User: A cysteine sits beside a histidine on one helix of my target site, in a tautomerase from Pseudoteredinibacter isoporae.

The target sequence is MNKYRVIASVHEGGVWEQRFKALEQAIKNAYGIVDPNASVSVVWQRIPAGQAYLAGEPSTTSTVVPPVPVDIKQEIREQFMHAVCQEWMEITGCSVNEIIVNAMNEDMVAKYMQISQGRLSKSKAKSRFALMFITALLKKWLRGYTSFNINLKS

The starting 67-residue minibinder is GVYPFAVPVEVNGEYYIIDFRAESDDEEEIEAALRRAMRRAGVDPDALSDEEIRRIVRRARRWSYRP

Here is the predicted structure of the unmutated complex.
């Protein structure tokens, strides 16, 4: 069973807050296209209101990064991204201009998470790492989803 | 911008996912849009070589859904 961590960059106060369980299930279902035995978790990265701009305008665009196996054929990658995009639009009611889907190779996500973990180690990170996990669990209890600090730029 | 992209970028030991839009699917336009988006995000594109930028652009084209 392969595990995939999907990064979803979303706006604070957006429709996703009432629909995140449906979005997670839709992403899990779409993974049947690329890996029928996928175990999927979604890491929600919240953008505070008013901090995202696209082409100099305020933006409500969400960015969804569902990683895929390294050796996947491009047509399967694109079918998968199409499925994720369509389900997201259907569940949130957003337009195609309000979502970006990127299906990067899974080894790049692992590298991304490894770099973040290495920074914690260098910064006297064991107590901060424990606090980060406790904070994530508390956020899950309070908000119903799990989030981590990641370097997603908009 | 008409064409959406997202791509991982590593600069000075920091790893970012940069999302942006370009006016076309041409690699030169994508590169220009990427450099602008990096600067807007406070991520210095001049810290990368031209070859590194071109590799990132090719990834952005392969890995981004264009509906």
């Amino acid at each position: 069973m392969n595990k995939y961590r999907v990064i979803a960059s979303v706006h604070e106060g957006g429709v996703w807050e009432q629909r995140f369980k449906a979005l997670e299930q839709a992403i899990k279902n779409a993974y049947g296209i690329v890996d029928p035995n996928a175990s999927v978790s979604v890491v929600w990265q919240r953008i505070p209101a008013g901090q995202a701009y696209l082409a100099g305008e305020p933006s409500t665009t969400s960015t969804v990064v569902p990683p895929v196996p390294v050796d996947i054929k491009q047509e399967i990658r694109e079918q998968f991204m199409h499925a994720v995009c369509q389900e997201w639009m259907e569940i949130t009611g957003c337009s195609v201009n309000e979502i970006i889907v990127n299906a990067m190779n899974e080894d790049m996500v692992a590298k991304y998470m490894q770099i973040s973990q290495g920074r914690l180690s260098k910064s006297k990170a064991k107590s901060r790492f424990a606090l980060m996990f406790i904070t994530a669990l508390l956020k899950k209890w309070l908000r119903g989803y799990t989030s981590f600090n990641i370097n997603l730029k908009s | 911008g008409v064409y959406p992209f997202a791509v991982p970028v590593e600069v000075n030991g920091e790893y970012y996912i940069i999302d942006f839009r370009a006016e076309s699917d041409d690699e030169e336009e994508i590169e220009a849009a990427l450099r602008r988006a990096m600067r807007r995000a406070g991520v210095d594109p001049d810290a990368l070589s031209d070859e590194e930028i071109r590799r990132i652009v090719r990834r952005a084209r392969r890995w981004s859904y264009r509906p």

How should I read comparisons between its mutants?

Expert: All structures and binding effects here are computed, not measured. Each mutant carries replacements in the binder and is compared with the incumbent, the best design so far.

User: Would Tyr65→His be preferred over the starting design?

Expert: No, it is predicted to bind far worse. The binder's Tyr65 packs against the target's Met81, His82, Cys85 and Val101, hydrogen-bonds to His82 and pairs backbones with Val101. The mutant has no reliable pose, perhaps because histidine is too short and polar to do the same work.

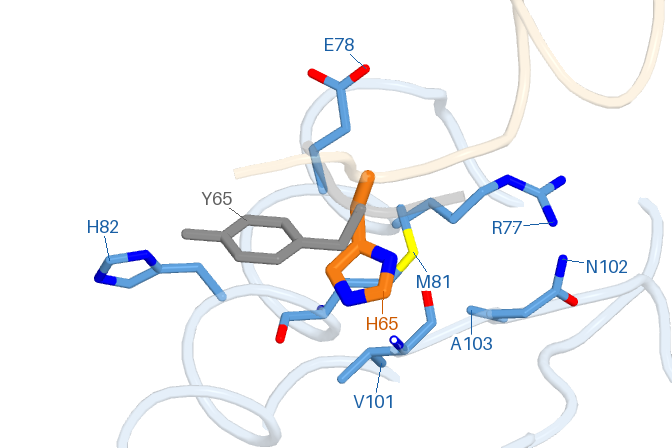
Tyr65→His laid onto the earlier pose, with the old side chain gray, the new one orange and target residues, including Met81, His82 and Val101, blue. Dashes in these pictures mark polar contacts in a single prediction; a bond that most other predictions lack is treated as absent in the text.

User: What would you expect Ser64→Tyr to do to binding?

Expert: Probably weaken it. This loop serine only grazes the target's Met81, Val101 and Asn102, and with tyrosine the binder cannot be placed confidently. A large ring may not fit here.

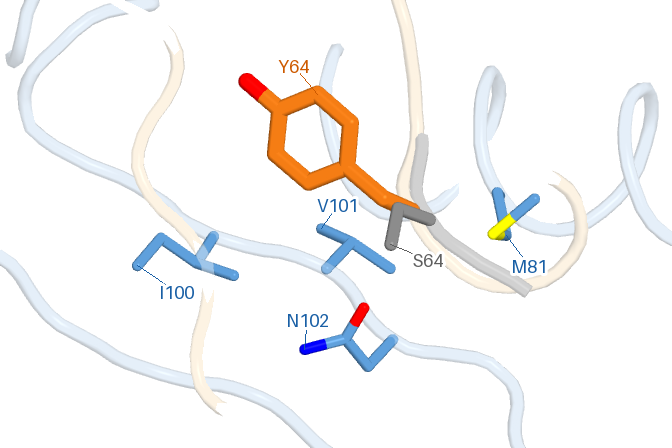
Ser64→Tyr with the target's Met81, Ile100, Val101 and Asn102.

User: Does Arg59→Gln make a weaker or stronger partner?

Expert: Weaker, the prediction suggests. Arg59, on the binder's second helix, brushes the target's Met108, while glutamine makes no lasting contact. The binder's Arg40 gains packing on target Gly56, but its Trp63 loses a backbone hydrogen bond to target Asn102, which may matter more.

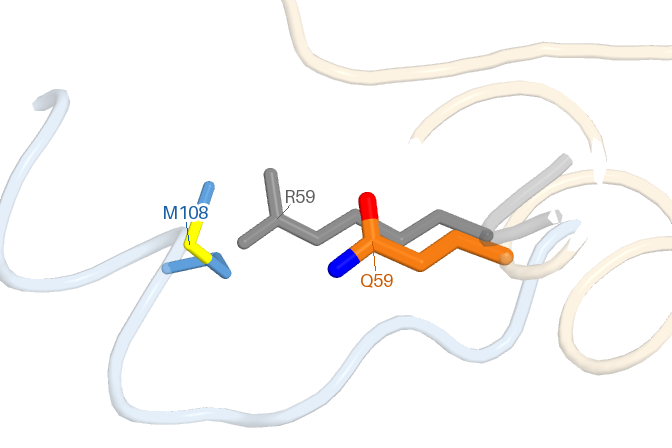
Arg59→Gln with the target's Met108.

User: Does Ile17→Phe/Asp19→Ser/Phe20→Leu reduce the predicted affinity?

Expert: No, it raises it, and this mutant becomes the incumbent. All three lie on the binder's second strand, and the pose shifts. Ile17 packs on the target's Met104 and Leu152; phenylalanine reaches Val65, Asn102, Met104 and Ile150, and backbone pairing moves from Asn151 and Lys153 to Phe148. Ser19 gives up aspartate's hydrogen bond to target Thr63, while position 20 stays peripheral. The ring plausibly suits this largely nonpolar patch, but no single replacement can be credited.

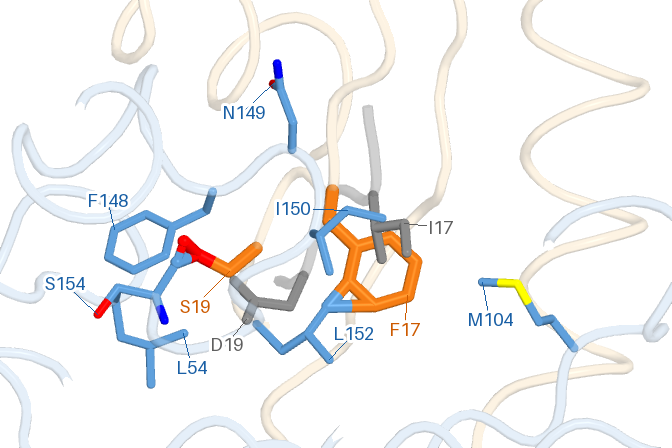
Ile17→Phe/Asp19→Ser with target residues including Leu54, Met104, Phe148 and Ile150.

User: Is the binder improved by Phe17→Lys?

Expert: It appears not; predicted binding is far worse. Lysine touches the target's Thr63 but loses the ring's packing and the pairing with Phe148. This position seems to need a hydrophobic side chain.

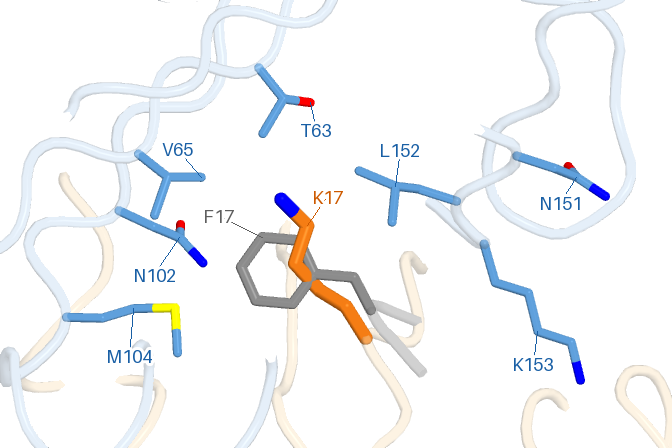
Phe17→Lys with target residues including Thr63, Val65, Asn102 and Met104.

User: Does Tyr65→His compromise binding in the new incumbent?

Expert: Yes, severely, by the prediction. Tyrosine still rests on the target's Met81, His82 and Cys85, and histidine again leaves no credible pose. The strand changes apparently do not relieve that dependence.

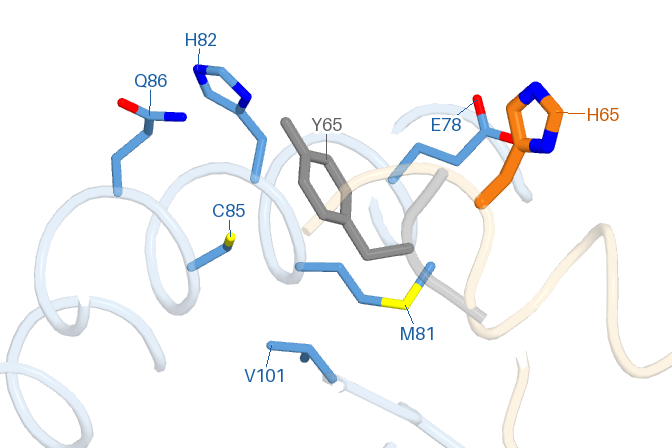
Tyr65→His laid onto the incumbent's pose, near the target's Met81, His82 and Cys85.

User: Would Ala6→Asp/Glu10→Lys/Glu14→Phe be preferred?

Expert: No, the incumbent is predicted to bind far better. Ala6, on the binder's first strand, packs on the target's Ile100 and hydrogen-bonds through its backbone to Asn102. Glu10 skims target Ile115, and Glu14 forms a salt bridge with target Arg119. The mutant has no dependable pose. Burying aspartate or losing the bridge could hurt, but the effects are inseparable.

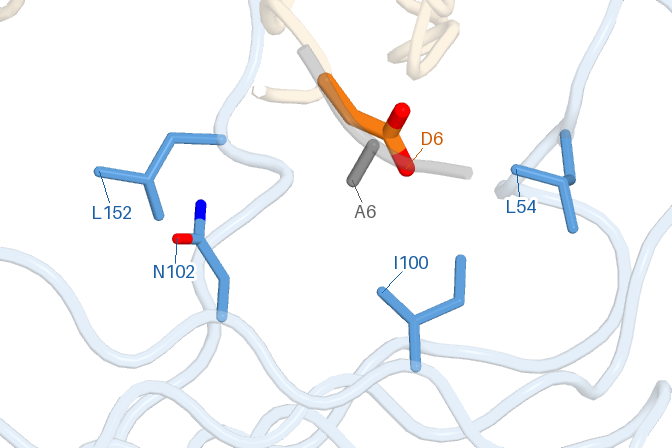
Ala6→Asp with the target's Leu54, Ile100, Asn102 and Leu152.

User: What should Leu20→Gly do to binding?

Expert: Probably weaken it. Leucine only brushes the target's Leu54 and Ala55, and glycine brushes Gly144 as the pose shifts. With so little direct contact at stake, the cost may come from glycine loosening the binder's strand.

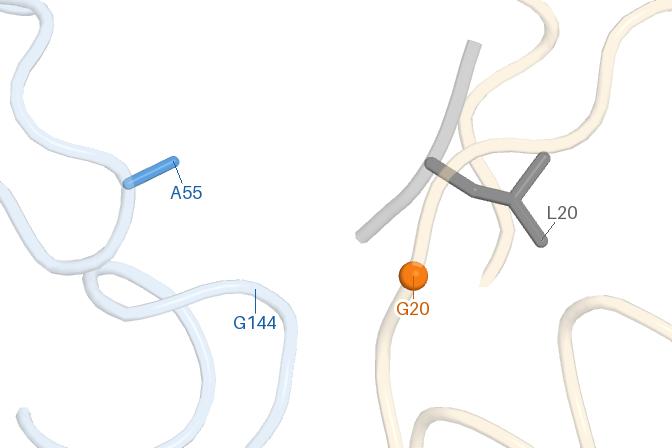
Leu20→Gly with the target's Ala55 and Gly144.

User: Is Gly13→Thr a weaker or stronger partner?

Expert: Weaker, as modelled. This loop glycine grazes the target's Ile115, and threonine has no stable contact. The binder's Tyr15 also loses target Lys111, and its Pro4 loses target Asn97. The turn may need glycine's backbone freedom.

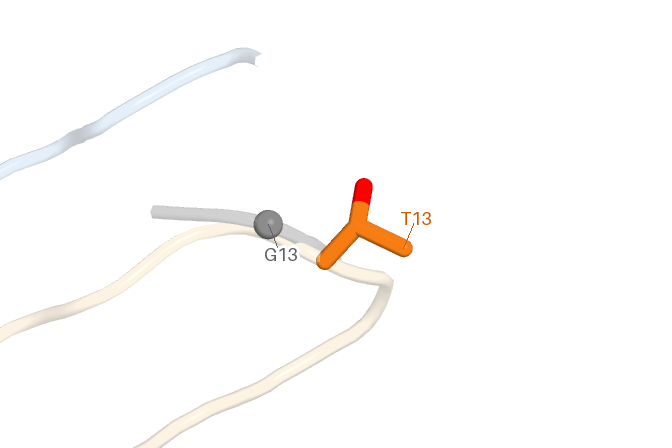
Gly13→Thr, with no target residue close enough to draw.

User: Does Pro4→Arg reduce the predicted affinity?

Expert: No, it leaves it about as is, so proline stays. Both residues pack from the first strand against the target's Leu54, Asn97 and Ile100. Arginine adds a hydrogen bond to Asn97, but the extra contact brings no clear benefit.

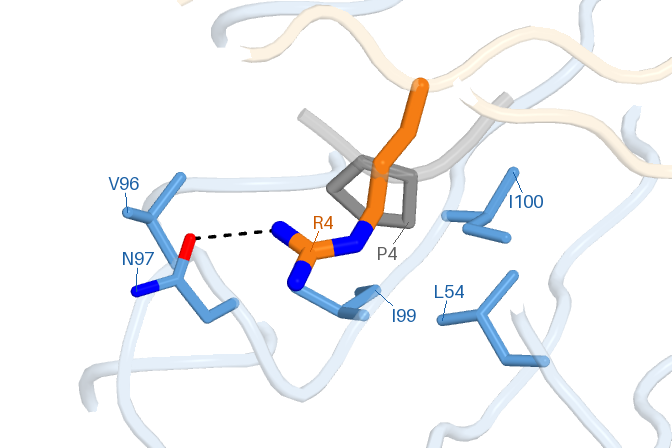
Pro4→Arg with target residues including Leu54, Asn97 and Ile100.

User: Is the binder improved by Ala41→Glu?

Expert: It appears so in the prediction, making this the incumbent. Alanine, on the binder's first helix, has no persistent target contact. Glutamate hydrogen-bonds to the target's Ser147 and Asn149, and the binder's Phe17 gains packing on target Thr63. The longer polar side chain seems to bridge a gap that alanine cannot.

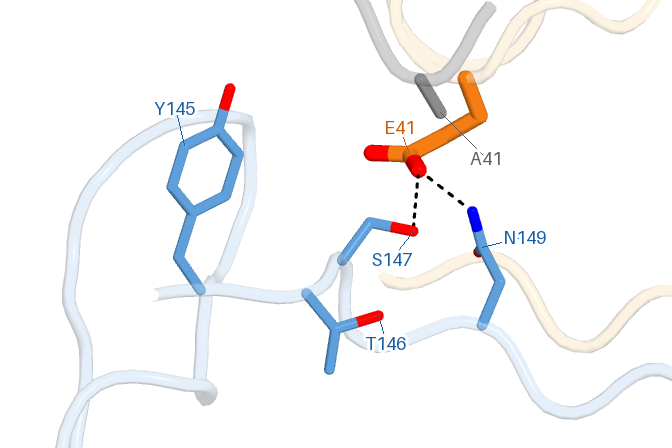
Ala41→Glu with the target's Tyr145, Thr146, Ser147 and Asn149.

User: Does Ser64→Tyr compromise binding in this background?

Expert: Yes, the predicted loss is large. Serine now hydrogen-bonds to the target's Asn102. Tyrosine trades that for packing on Ile100, and the binder's Phe17 also loses contact with Asn102. Both attempts suggest that bulk here disturbs the fit.

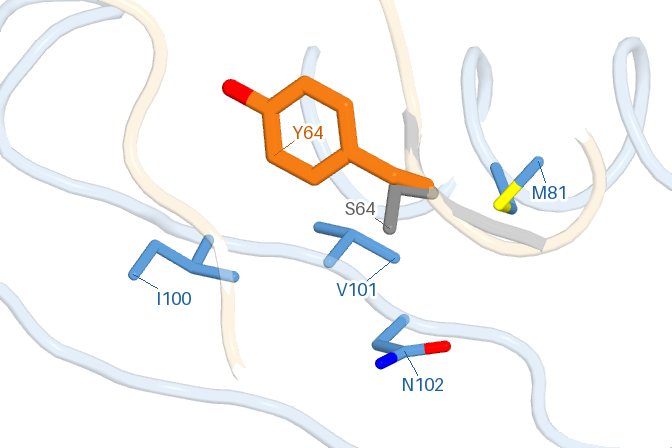
Ser64→Tyr beside the target's Met81, Ile100, Val101 and Asn102.

User: Would Tyr65→Lys be preferred over the incumbent?

Expert: No, its predicted binding is far worse, and no convincing pose emerges. Lysine has length, but presumably cannot reproduce a flat ring lying on the target's Met81, His82 and Cys85 while hydrogen-bonding to His82.

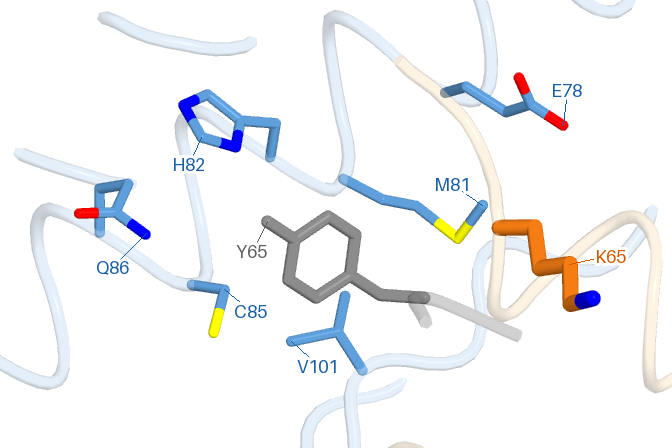
Tyr65→Lys laid onto the incumbent's pose, near the target's Met81, His82 and Cys85.

User: What would you expect from Ser19→Arg?

Expert: Probably stronger binding, and it becomes the incumbent. Serine makes only glancing contacts. Arginine hydrogen-bonds to the target's Thr63 and the backbones of Tyr53 and Thr61, and packs on Ile100 and Gly144. Its reach and hydrogen-bond donors seem well matched to these oxygen atoms.

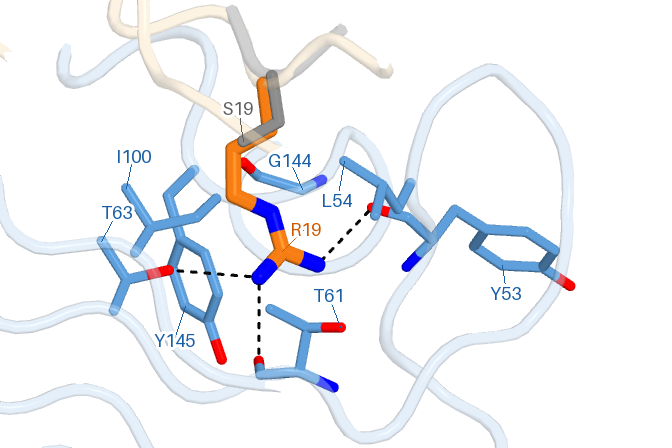
Ser19→Arg with target residues including Tyr53, Thr61, Thr63 and Ile100.

User: Is Tyr15→Phe/Arg21→Lys/Arg40→Lys a weaker or stronger partner?

Expert: Weaker, it appears from the prediction, and the pose shifts. Position 15, on the binder's second strand, keeps the target's Tyr112 but loses Lys111. Position 21 moves from target Ala55 to Leu54. Position 40 keeps target Gly56, loses Ala55 and gains a salt bridge with Glu57. The contacts do not single out a cause.

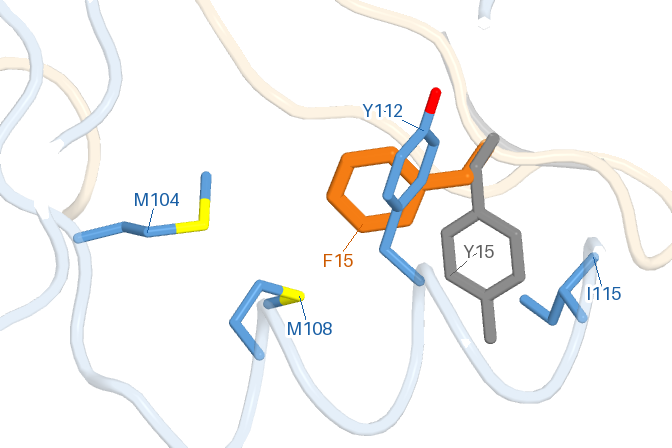
Tyr15→Phe, with the old binder laid onto the new pose, near the target's Met108, Tyr112 and Ile115.

User: Does Glu14→His/Arg59→Trp/Tyr65→Leu reduce the predicted affinity?

Expert: Yes, greatly, and the pose becomes uncertain. Glu14 has no regular contact in the incumbent, but Arg59 hydrogen-bonds to the target's Tyr112 and Tyr65 to its His82. Losing the tyrosine is a likely contributor, given the other mutants there, though leucine is not tested alone.

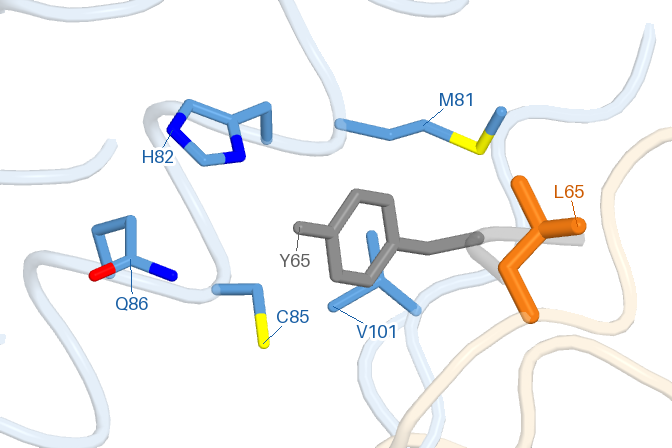
Tyr65→Leu laid onto the incumbent's pose, near the target's Met81, His82 and Cys85.

User: Is the binder improved by Tyr15→Phe alone?

Expert: It appears not; predicted binding worsens. The ring keeps the target's Tyr112 but exchanges Lys111 for Met108, and the binder's Pro8 loses Tyr112. New salt bridges, from binder Glu10 and Glu14 to target Lys111 and Arg119 respectively, do not compensate. The hydroxyl may help position the ring, although no hydrogen bond is evident.

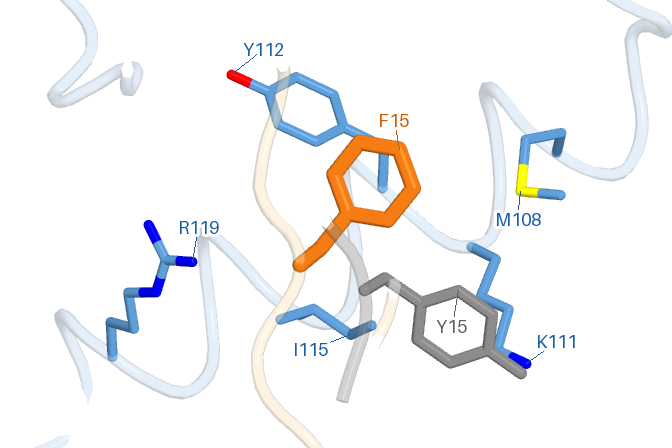
Tyr15→Phe with target residues including Met108, Lys111 and Tyr112.

User: Does Pro8→Val/Glu14→Arg/Arg21→Gln compromise binding?

Expert: Yes, it is predicted to. Position 8, on the first strand, moves from the target's Tyr112 to Met108. Position 14 stays unengaged, and Gln21 adds target Leu54 to Ala55. The binder's Pro4 and Phe17 lose target Asn97 and Asn102 respectively, which may explain the decline, but no one replacement can be blamed.

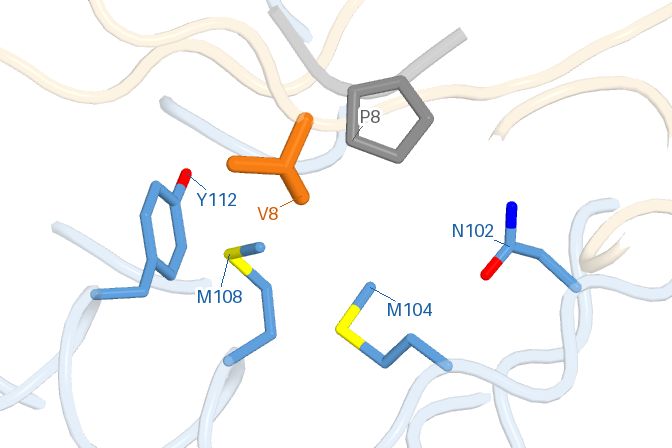
Pro8→Val with the target's Asn102, Met104, Met108 and Tyr112.

User: Which design comes out best overall?

Expert: The one carrying Ile17→Phe/Asp19→Arg/Phe20→Leu/Ala41→Glu. It has a confidently modelled interface and is predicted to bind far better than the start.

Its sequence is GVYPFAVPVEVNGEYYFIRLRAESDDEEEIEAALRRAMRREGVDPDALSDEEIRRIVRRARRWSYRP

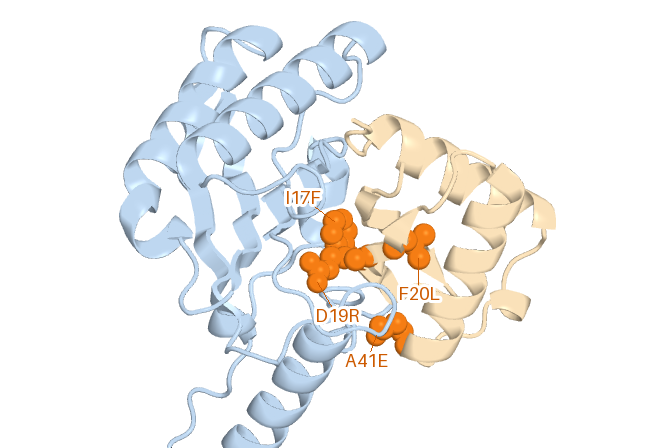
The whole final complex, with the target pale blue, the binder pale orange and side chains that differ from the start as orange spheres.

User: What does this target want from a binder?

Expert: The predictions favor tyrosine at binder position 65, against the target's Met81, His82 and Cys85, with a small serine at 64 bonding to target Asn102. The binder's Trp63, never replaced, packs alongside and pairs backbones with target Ala103.

On the second strand, they favor tyrosine at 15, a hydrophobic ring at 17 over target Val65 and Met104, and arginine at 19 reaching target Tyr53, Thr61 and Thr63. Glutamate at 41 adds hydrogen bonding. In the final model, both it and the Phe17 backbone bond to target Thr146, so their exact partners in that stretch are less certain.

Position 4 tolerates proline or arginine. The predictions argue against lysine at 17, bulk at 64, glycine at 20, threonine at 13, glutamine at 59, and giving up either Tyr15 or Tyr65.